Biochemist: The target is a hypervirulence associated protein TUDOR domain-containing protein from Dikarya.

Target sequence: MPEDVKSKGGATIEKGDTVRAPYRGGKHEGQVEQIVTDEKQARNLDAKGASHAPAVVFHDQNNKKVAHKPETVTDVDKE

Starting nanobody, numbered sequentially along the chain: QLQLVESGGGLVQPGGSLRLSCEASGFDFSYSSQYWYRQAPGKQRELVAFIVSNGKASYADSVKGRFTISRDNAKNTVYLQMNSLRPEDTAIYYCVTMDTSSGLGRDYWGKGTPVTVSS

The predicted pose of the binder on its target:
Amino acid sequence: MPEDVKSKGGATIEKGDTVRAPYRGGKHEGQVEQIVTDEKQARNLDAKGASHAPAVVFHDQNNKKVAHKPETVTDVDKE
Amino acid sequence: QLQLVESGGGLVQPGGSLRLSCEASGFDFSYSSQYWYRQAPGKQRELVAFIVSNGKASYADSVKGRFTISRDNAKNTVYLQMNSLRPEDTAIYYCVTMDTSSGLGRDYWGKGTPVTVSS
Repeated sequence: MPEDVKSKGGATIEKGDTVRAPYRGGKHEGQVEQIVTDEKQARNLDAKGASHAPAVVFHDQNNKKVAHKPETVTDVDKE
Repeated sequence: QLQLVESGGGLVQPGGSLRLSCEASGFDFSYSSQYWYRQAPGKQRELVAFIVSNGKASYADSVKGRFTISRDNAKNTVYLQMNSLRPEDTAIYYCVTMDTSSGLGRDYWGKGTPVTVSS
């Protein structure tokens, strides 16, 4: 049974959810593009940030693809 | 074996419309997220839109209200309907996916289809 990927607030994060994370002294929002649970895939991500599974992948306001640990992310759609 | 083949680009007048298509093969399309990126000459690549496996879509601010991304999982195809085109939309448009089915976490890029918006 796959483990749920939980946000900072304990919500189950899903693809397409709007999420927010701290970034460079601000808050950035984006819709989840991928949730990566395989460690090998996480190490090979073409994104800035986390390189270990699990990782939540989205684009920030500056069109940068980023990866965050789920526990650093607020799921705006579910909070 | 993974392939992304874009089509539907061309020359169009400002205010016109184009529909781009991207046919995919060699991976589990139904569970993938699909992206359209574009790159104008001398500029950085930019994300235009993406659509996740459950059909939710996201758009860059510069195209919201004008572009619509959609997918047809039965045809392994993602589309970009581009309306109210402007000269600044001129670029090569790329279909992109992350291959999660083969154990790679890298983005995979099509060869691109050029779009020119000019009077």

Structural biologist: Every structure and outcome here comes from computation rather than measurement.

Biochemist: What does Y31G/L104S do to the starting nanobody?

Structural biologist: Predicted affinity is higher, and this variant becomes the template for further replacements. In CDR1, position 31 keeps its backbone hydrogen bond to target K15, which needs no side chain. In CDR3, leucine only grazes target Q41, whereas S104 makes a backbone hydrogen bond to target N44. Binder S33 also gains a bond to target Q34. The added bonds may explain the gain, but neither replacement can be credited alone.

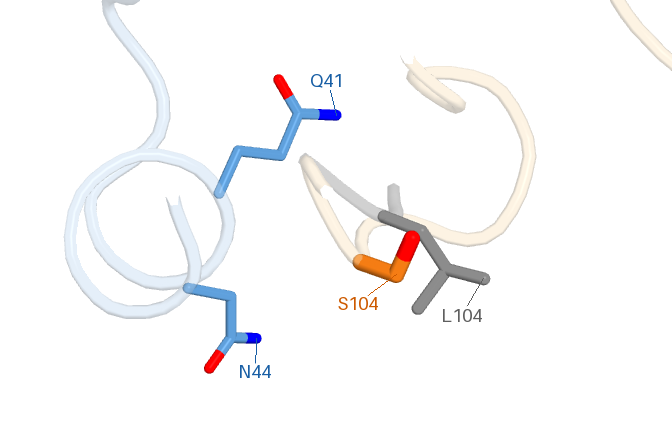
L104S beside target Q41 and N44, with the old side chain gray, the new one orange and target residues blue. In every panel, a dashed line is a polar contact in that particular model; the description keeps to bonds found in a majority of the models.

Biochemist: How does S58G/G105R fare?

Structural biologist: It has lower predicted affinity. In the template, S58 in CDR2 hydrogen-bonds to target Q31, and G105 in CDR3 brushes target Q41 and N44 through D46. The variant cannot be placed reliably, so a lost hydroxyl and crowding by arginine are only possible causes.

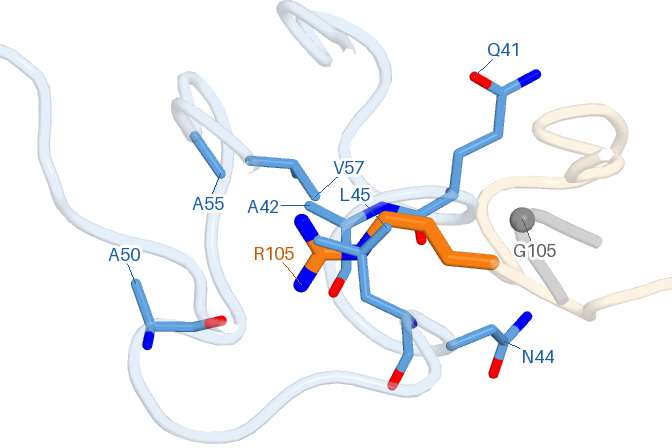
G105R overlaid on the template's pose, near target Q41, N44 and L45.

Biochemist: And V52E/S53D?

Structural biologist: Predicted affinity is far lower. In CDR2, V52 rests against target K15 and E33, while S53 skims that lysine. The new contacts are uncertain, but two added carboxylates could be repelled by target E33 and D17.

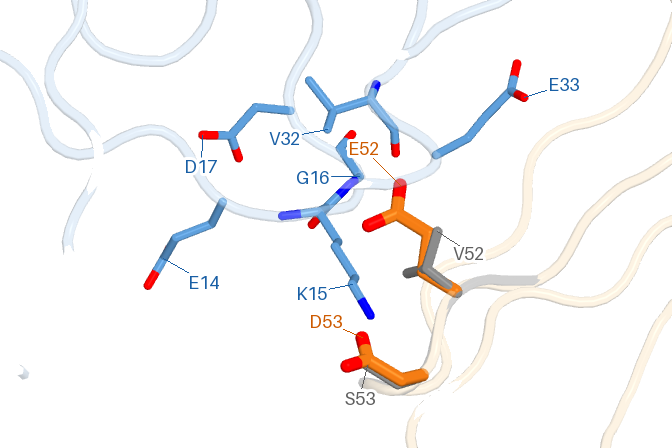
V52E/S53D overlaid on the template's pose, near target K15, D17 and E33.

Biochemist: What about F50Y/D107E?

Structural biologist: The pair gives much lower predicted affinity. F50 in CDR2 lies against target Q31 and E33. D107 in CDR3 forms a salt bridge with target K65 and a backbone hydrogen bond to target D46, despite their shared negative charge. No dependable structure emerges, though an extra hydroxyl or a longer acid might disturb a close fit.

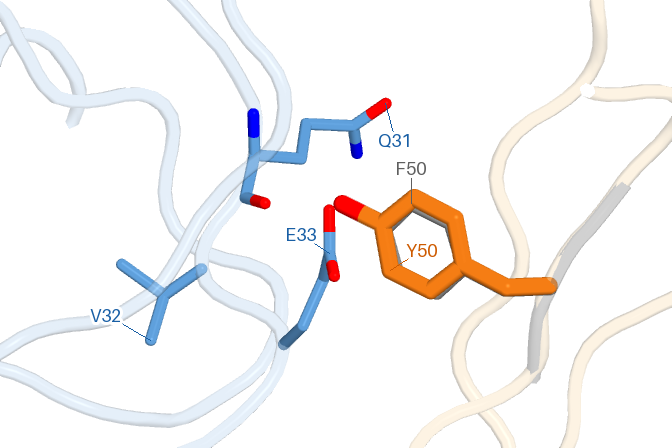
F50Y overlaid on the template's pose, with target Q31, V32 and E33.

Biochemist: What happens with D107Q?

Structural biologist: Predicted affinity is far lower. Glutamine's placement is unclear, but a neutral amide cannot keep the salt bridge to target K65. That attraction seems to outweigh any repulsion from target D46.

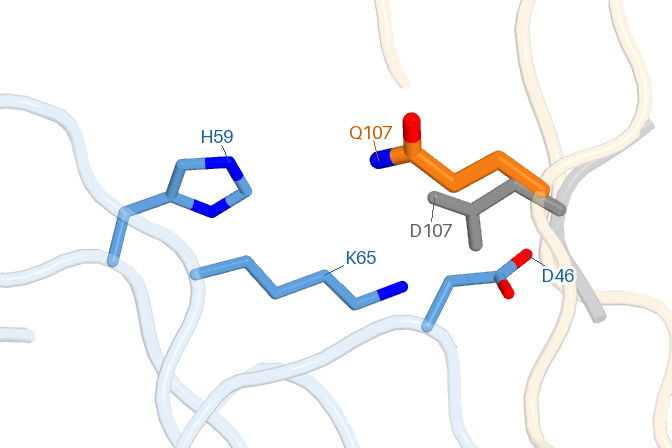
D107Q overlaid on the template's pose, with target D46, H59 and K65.

Biochemist: And K56T?

Structural biologist: This also lowers predicted affinity sharply. K56 in CDR2 runs along target G16 and pairs with the charge of target D17. The variant's geometry is unresolved, but short, neutral threonine cannot supply that salt bridge.

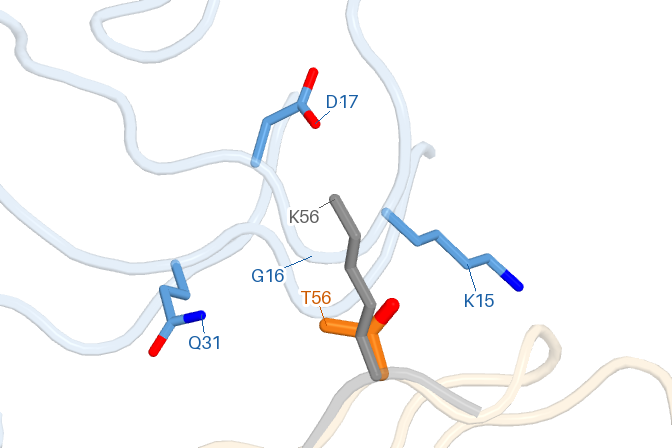
K56T overlaid on the template's pose, near target G16 and D17.

Biochemist: How does M98T/G105A/D107R compare?

Structural biologist: Its predicted affinity is far lower, with no trustworthy pose. These CDR3 replacements remove the methionine touching target Q34 and L45, enlarge the glycine, and put a positive charge where aspartate pairs with target K65. Charge reversal is a plausible cause, though the effects are not separated.

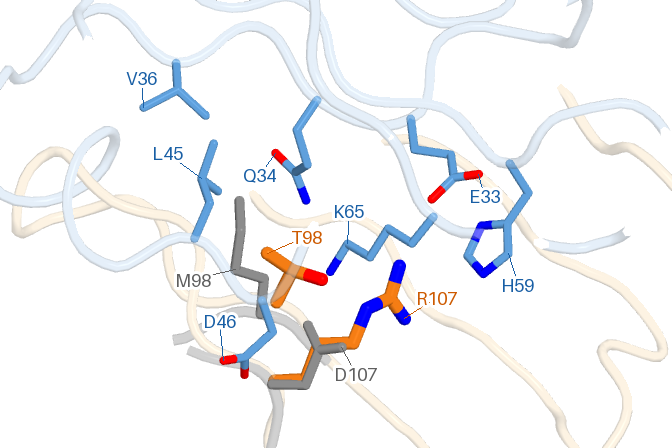
D107R and M98T overlaid on the template's pose, near target Q34, L45, D46 and K65.

Biochemist: What does G105F do?

Structural biologist: It lowers predicted affinity. Glycine makes only glancing contact around target Q41 and N44, and the ring's position is uncertain. Space may be tight there, or the loop may need glycine's flexibility.

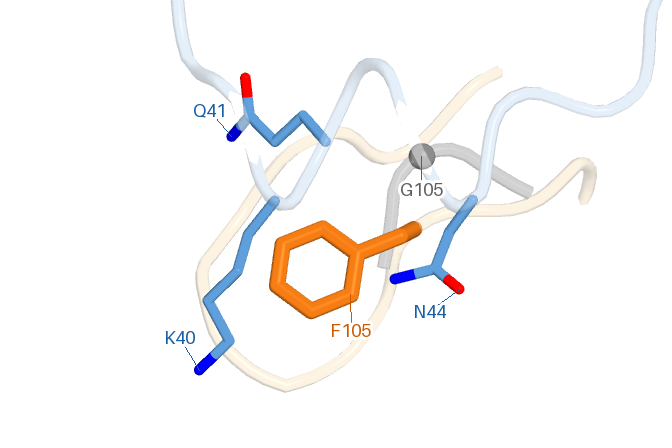
G105F with target K40, Q41 and N44.

Biochemist: And S32Y?

Structural biologist: Predicted affinity is essentially unchanged, so the template stays. Neither residue at this CDR1 position touches the target consistently. The bonds from binder S33 to target Q34 and binder S104 to target N44 disappear, so the contacts don't explain the tie.

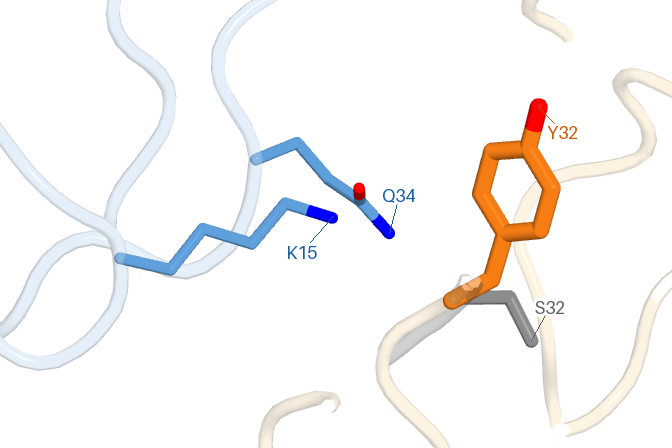
S32Y with target K15 and Q34.

Biochemist: What about M98Y?

Structural biologist: Predicted affinity comes out lower. Flexible methionine fits against target Q34 and L45. A rigid, broader ring may suit that surface less well, although there is no reliable structure to confirm it.

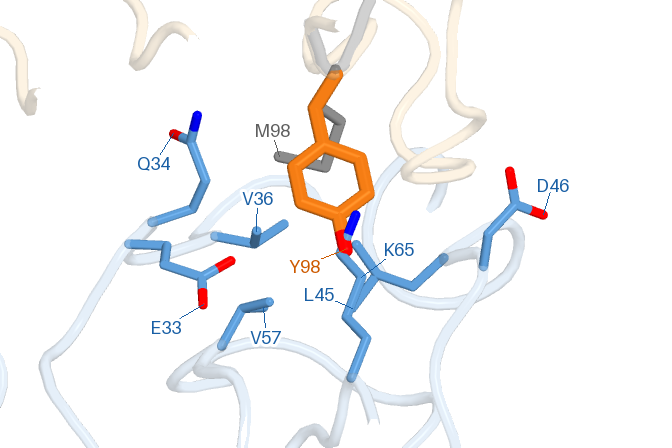
M98Y overlaid on the template's pose, near target Q34, V36 and L45.

Biochemist: How does F50N/V52Y/G103Q fare?

Structural biologist: Far lower in predicted affinity, and its binding mode is unclear. Asparagine removes the ring covering target Q31 and E33, while tyrosine adds bulk by target K15. Glutamine replaces a CDR3 glycine that brushes target K40 and Q41. Disrupted CDR2 packing is one reasonable guess.

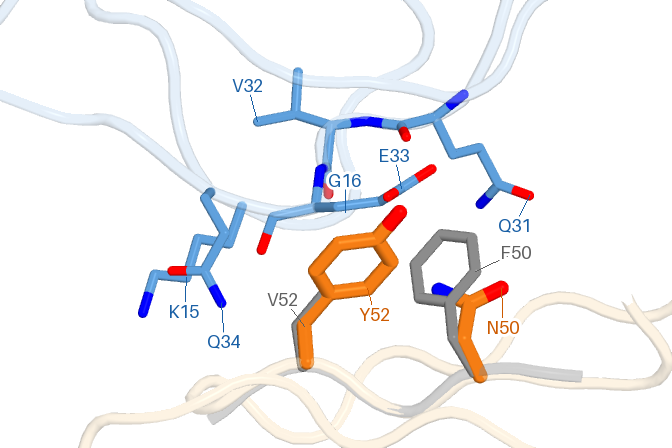
V52Y and F50N overlaid on the template's pose, near target K15, Q31 and E33.

Biochemist: And K56N?

Structural biologist: Predicted affinity is lower. The new contacts are unknown, but asparagine, like threonine, lacks lysine's reach and charge. Both results suggest that the salt bridge to target D17 matters.

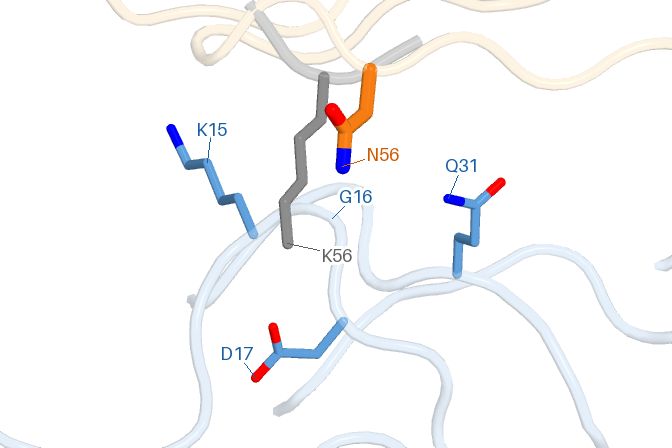
K56N with target K15, G16, D17 and Q31.

Biochemist: What happens with S33T/V52I/S58N?

Structural biologist: Predicted affinity is higher, making this the template. T33 in CDR1 keeps the hydrogen bond to target E33's backbone and adds packing there, while losing the bond to target Q34. I52 retains contact with target K15 but not E33, and N58 bonds to target Q31 as serine does.

Elsewhere, binder R106 gains a salt bridge to target D46 and contact with target N44, and binder M98 trades target L45 for V36. Binder F50 loses contact with target Q31, and binder T100 its bond to target Q41. The net gain belongs to the three replacements as a set.

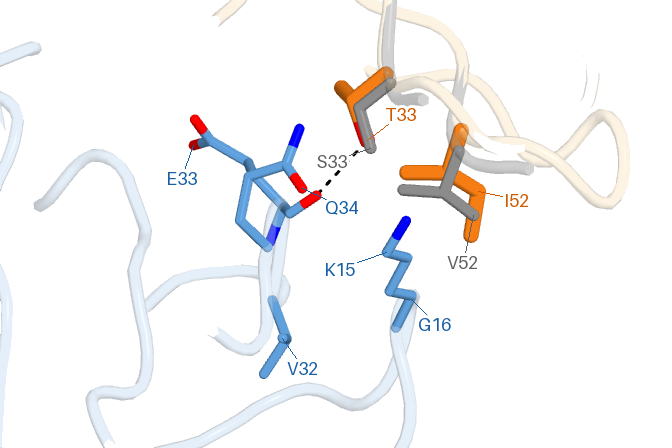
V52I and S33T near target K15, E33 and Q34.

Biochemist: What about S104R/D107Y?

Structural biologist: Predicted affinity is much lower. In the template, S104 bonds to target N44 through the backbone and D107 pairs with target K65. The variant has no settled pose, but losing the acid is a likely cause, given D107Q.

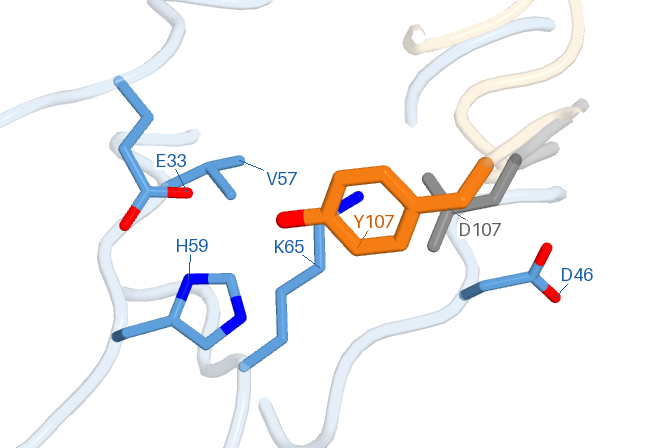
D107Y overlaid on the template's pose, near target D46, H59 and K65.

Biochemist: And I52V?

Structural biologist: Restoring valine gives higher predicted affinity, and it is carried forward. Both side chains touch target K15, but with valine, binder N54 gains a hydrogen bond to that lysine's backbone. The smaller residue may let CDR2 sit closer, which suggests the earlier trio gains despite its isoleucine.

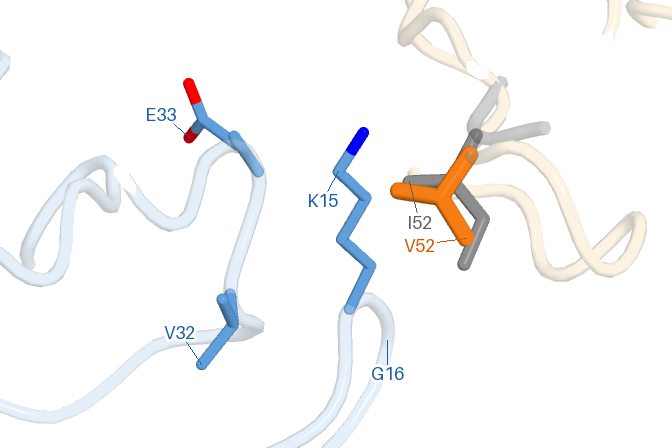
I52V with target K15, G16, V32 and E33.

Biochemist: What does Y35S do?

Structural biologist: Predicted affinity is higher, and the template takes the serine. In CDR1, tyrosine hydrogen-bonds to target E33 and Q34 and presses against that glutamate, which serine hardly reaches. However, binder L47 gains a backbone hydrogen bond to target N63, and binder F50 now meets target V32. Removing the ring may let neighboring surfaces settle together, repaying the lost bonds.

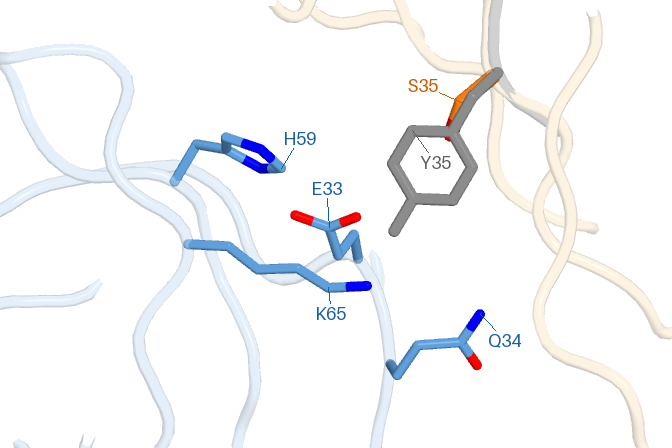
Y35S with target E33, Q34, H59 and K65.

Biochemist: How does A57N/D107R compare?

Structural biologist: It has far lower predicted affinity. A57 in CDR2 makes a backbone hydrogen bond to target Q31, which asparagine could in principle keep. Arginine at 107 would turn attraction to target K65 into repulsion, the likelier cause, though the variant cannot be placed with confidence.

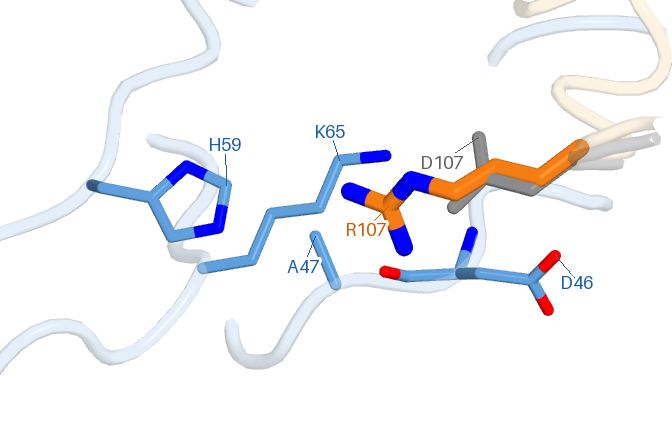
D107R overlaid on the template's pose, near target D46, H59 and K65.

Biochemist: Which design ranks highest overall?

Structural biologist: The one carrying Y31G/S33T/Y35S/S58N/L104S. Its predicted affinity is far higher than the starting nanobody's, and its interface is modelled with confidence.

Its sequence: QLQLVESGGGLVQPGGSLRLSCEASGFDFSGSTQSWYRQAPGKQRELVAFIVSNGKANYADSVKGRFTISRDNAKNTVYLQMNSLRPEDTAIYYCVTMDTSSGSGRDYWGKGTPVTVSS

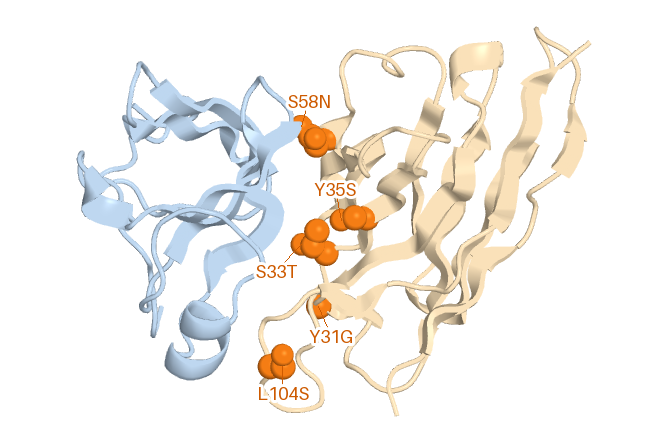
The whole final complex, with the target pale blue, the binder pale orange and side chains that differ from the start as orange spheres.

Biochemist: So what does this target want from a binder?

Structural biologist: The predictions favor complementary charges: binder K56 against target D17, and binder D107 against target K65. Binder R106 adds a salt bridge to target D46, though no variant tests it.

Along the target strand from Q31 to V36, they favor packing by the binder's aromatic F50 and flexible M98, with hydrogen bonds from small polar T33 and N58. Beside target K15, binder position 52 does best with compact valine. Framework residues Y37 and L47 meet target H59.

Serine is preferred to tyrosine at binder position 35, and glycine to phenylalanine at 105, so a bigger side chain need not help. The predictions argue against removing the charge at binder 56 or 107 and against tyrosine at 98. Less certainly, since those replacements come in combinations, they also disfavor acids at binder 52 and 53, a longer acid at 107, and replacing F50.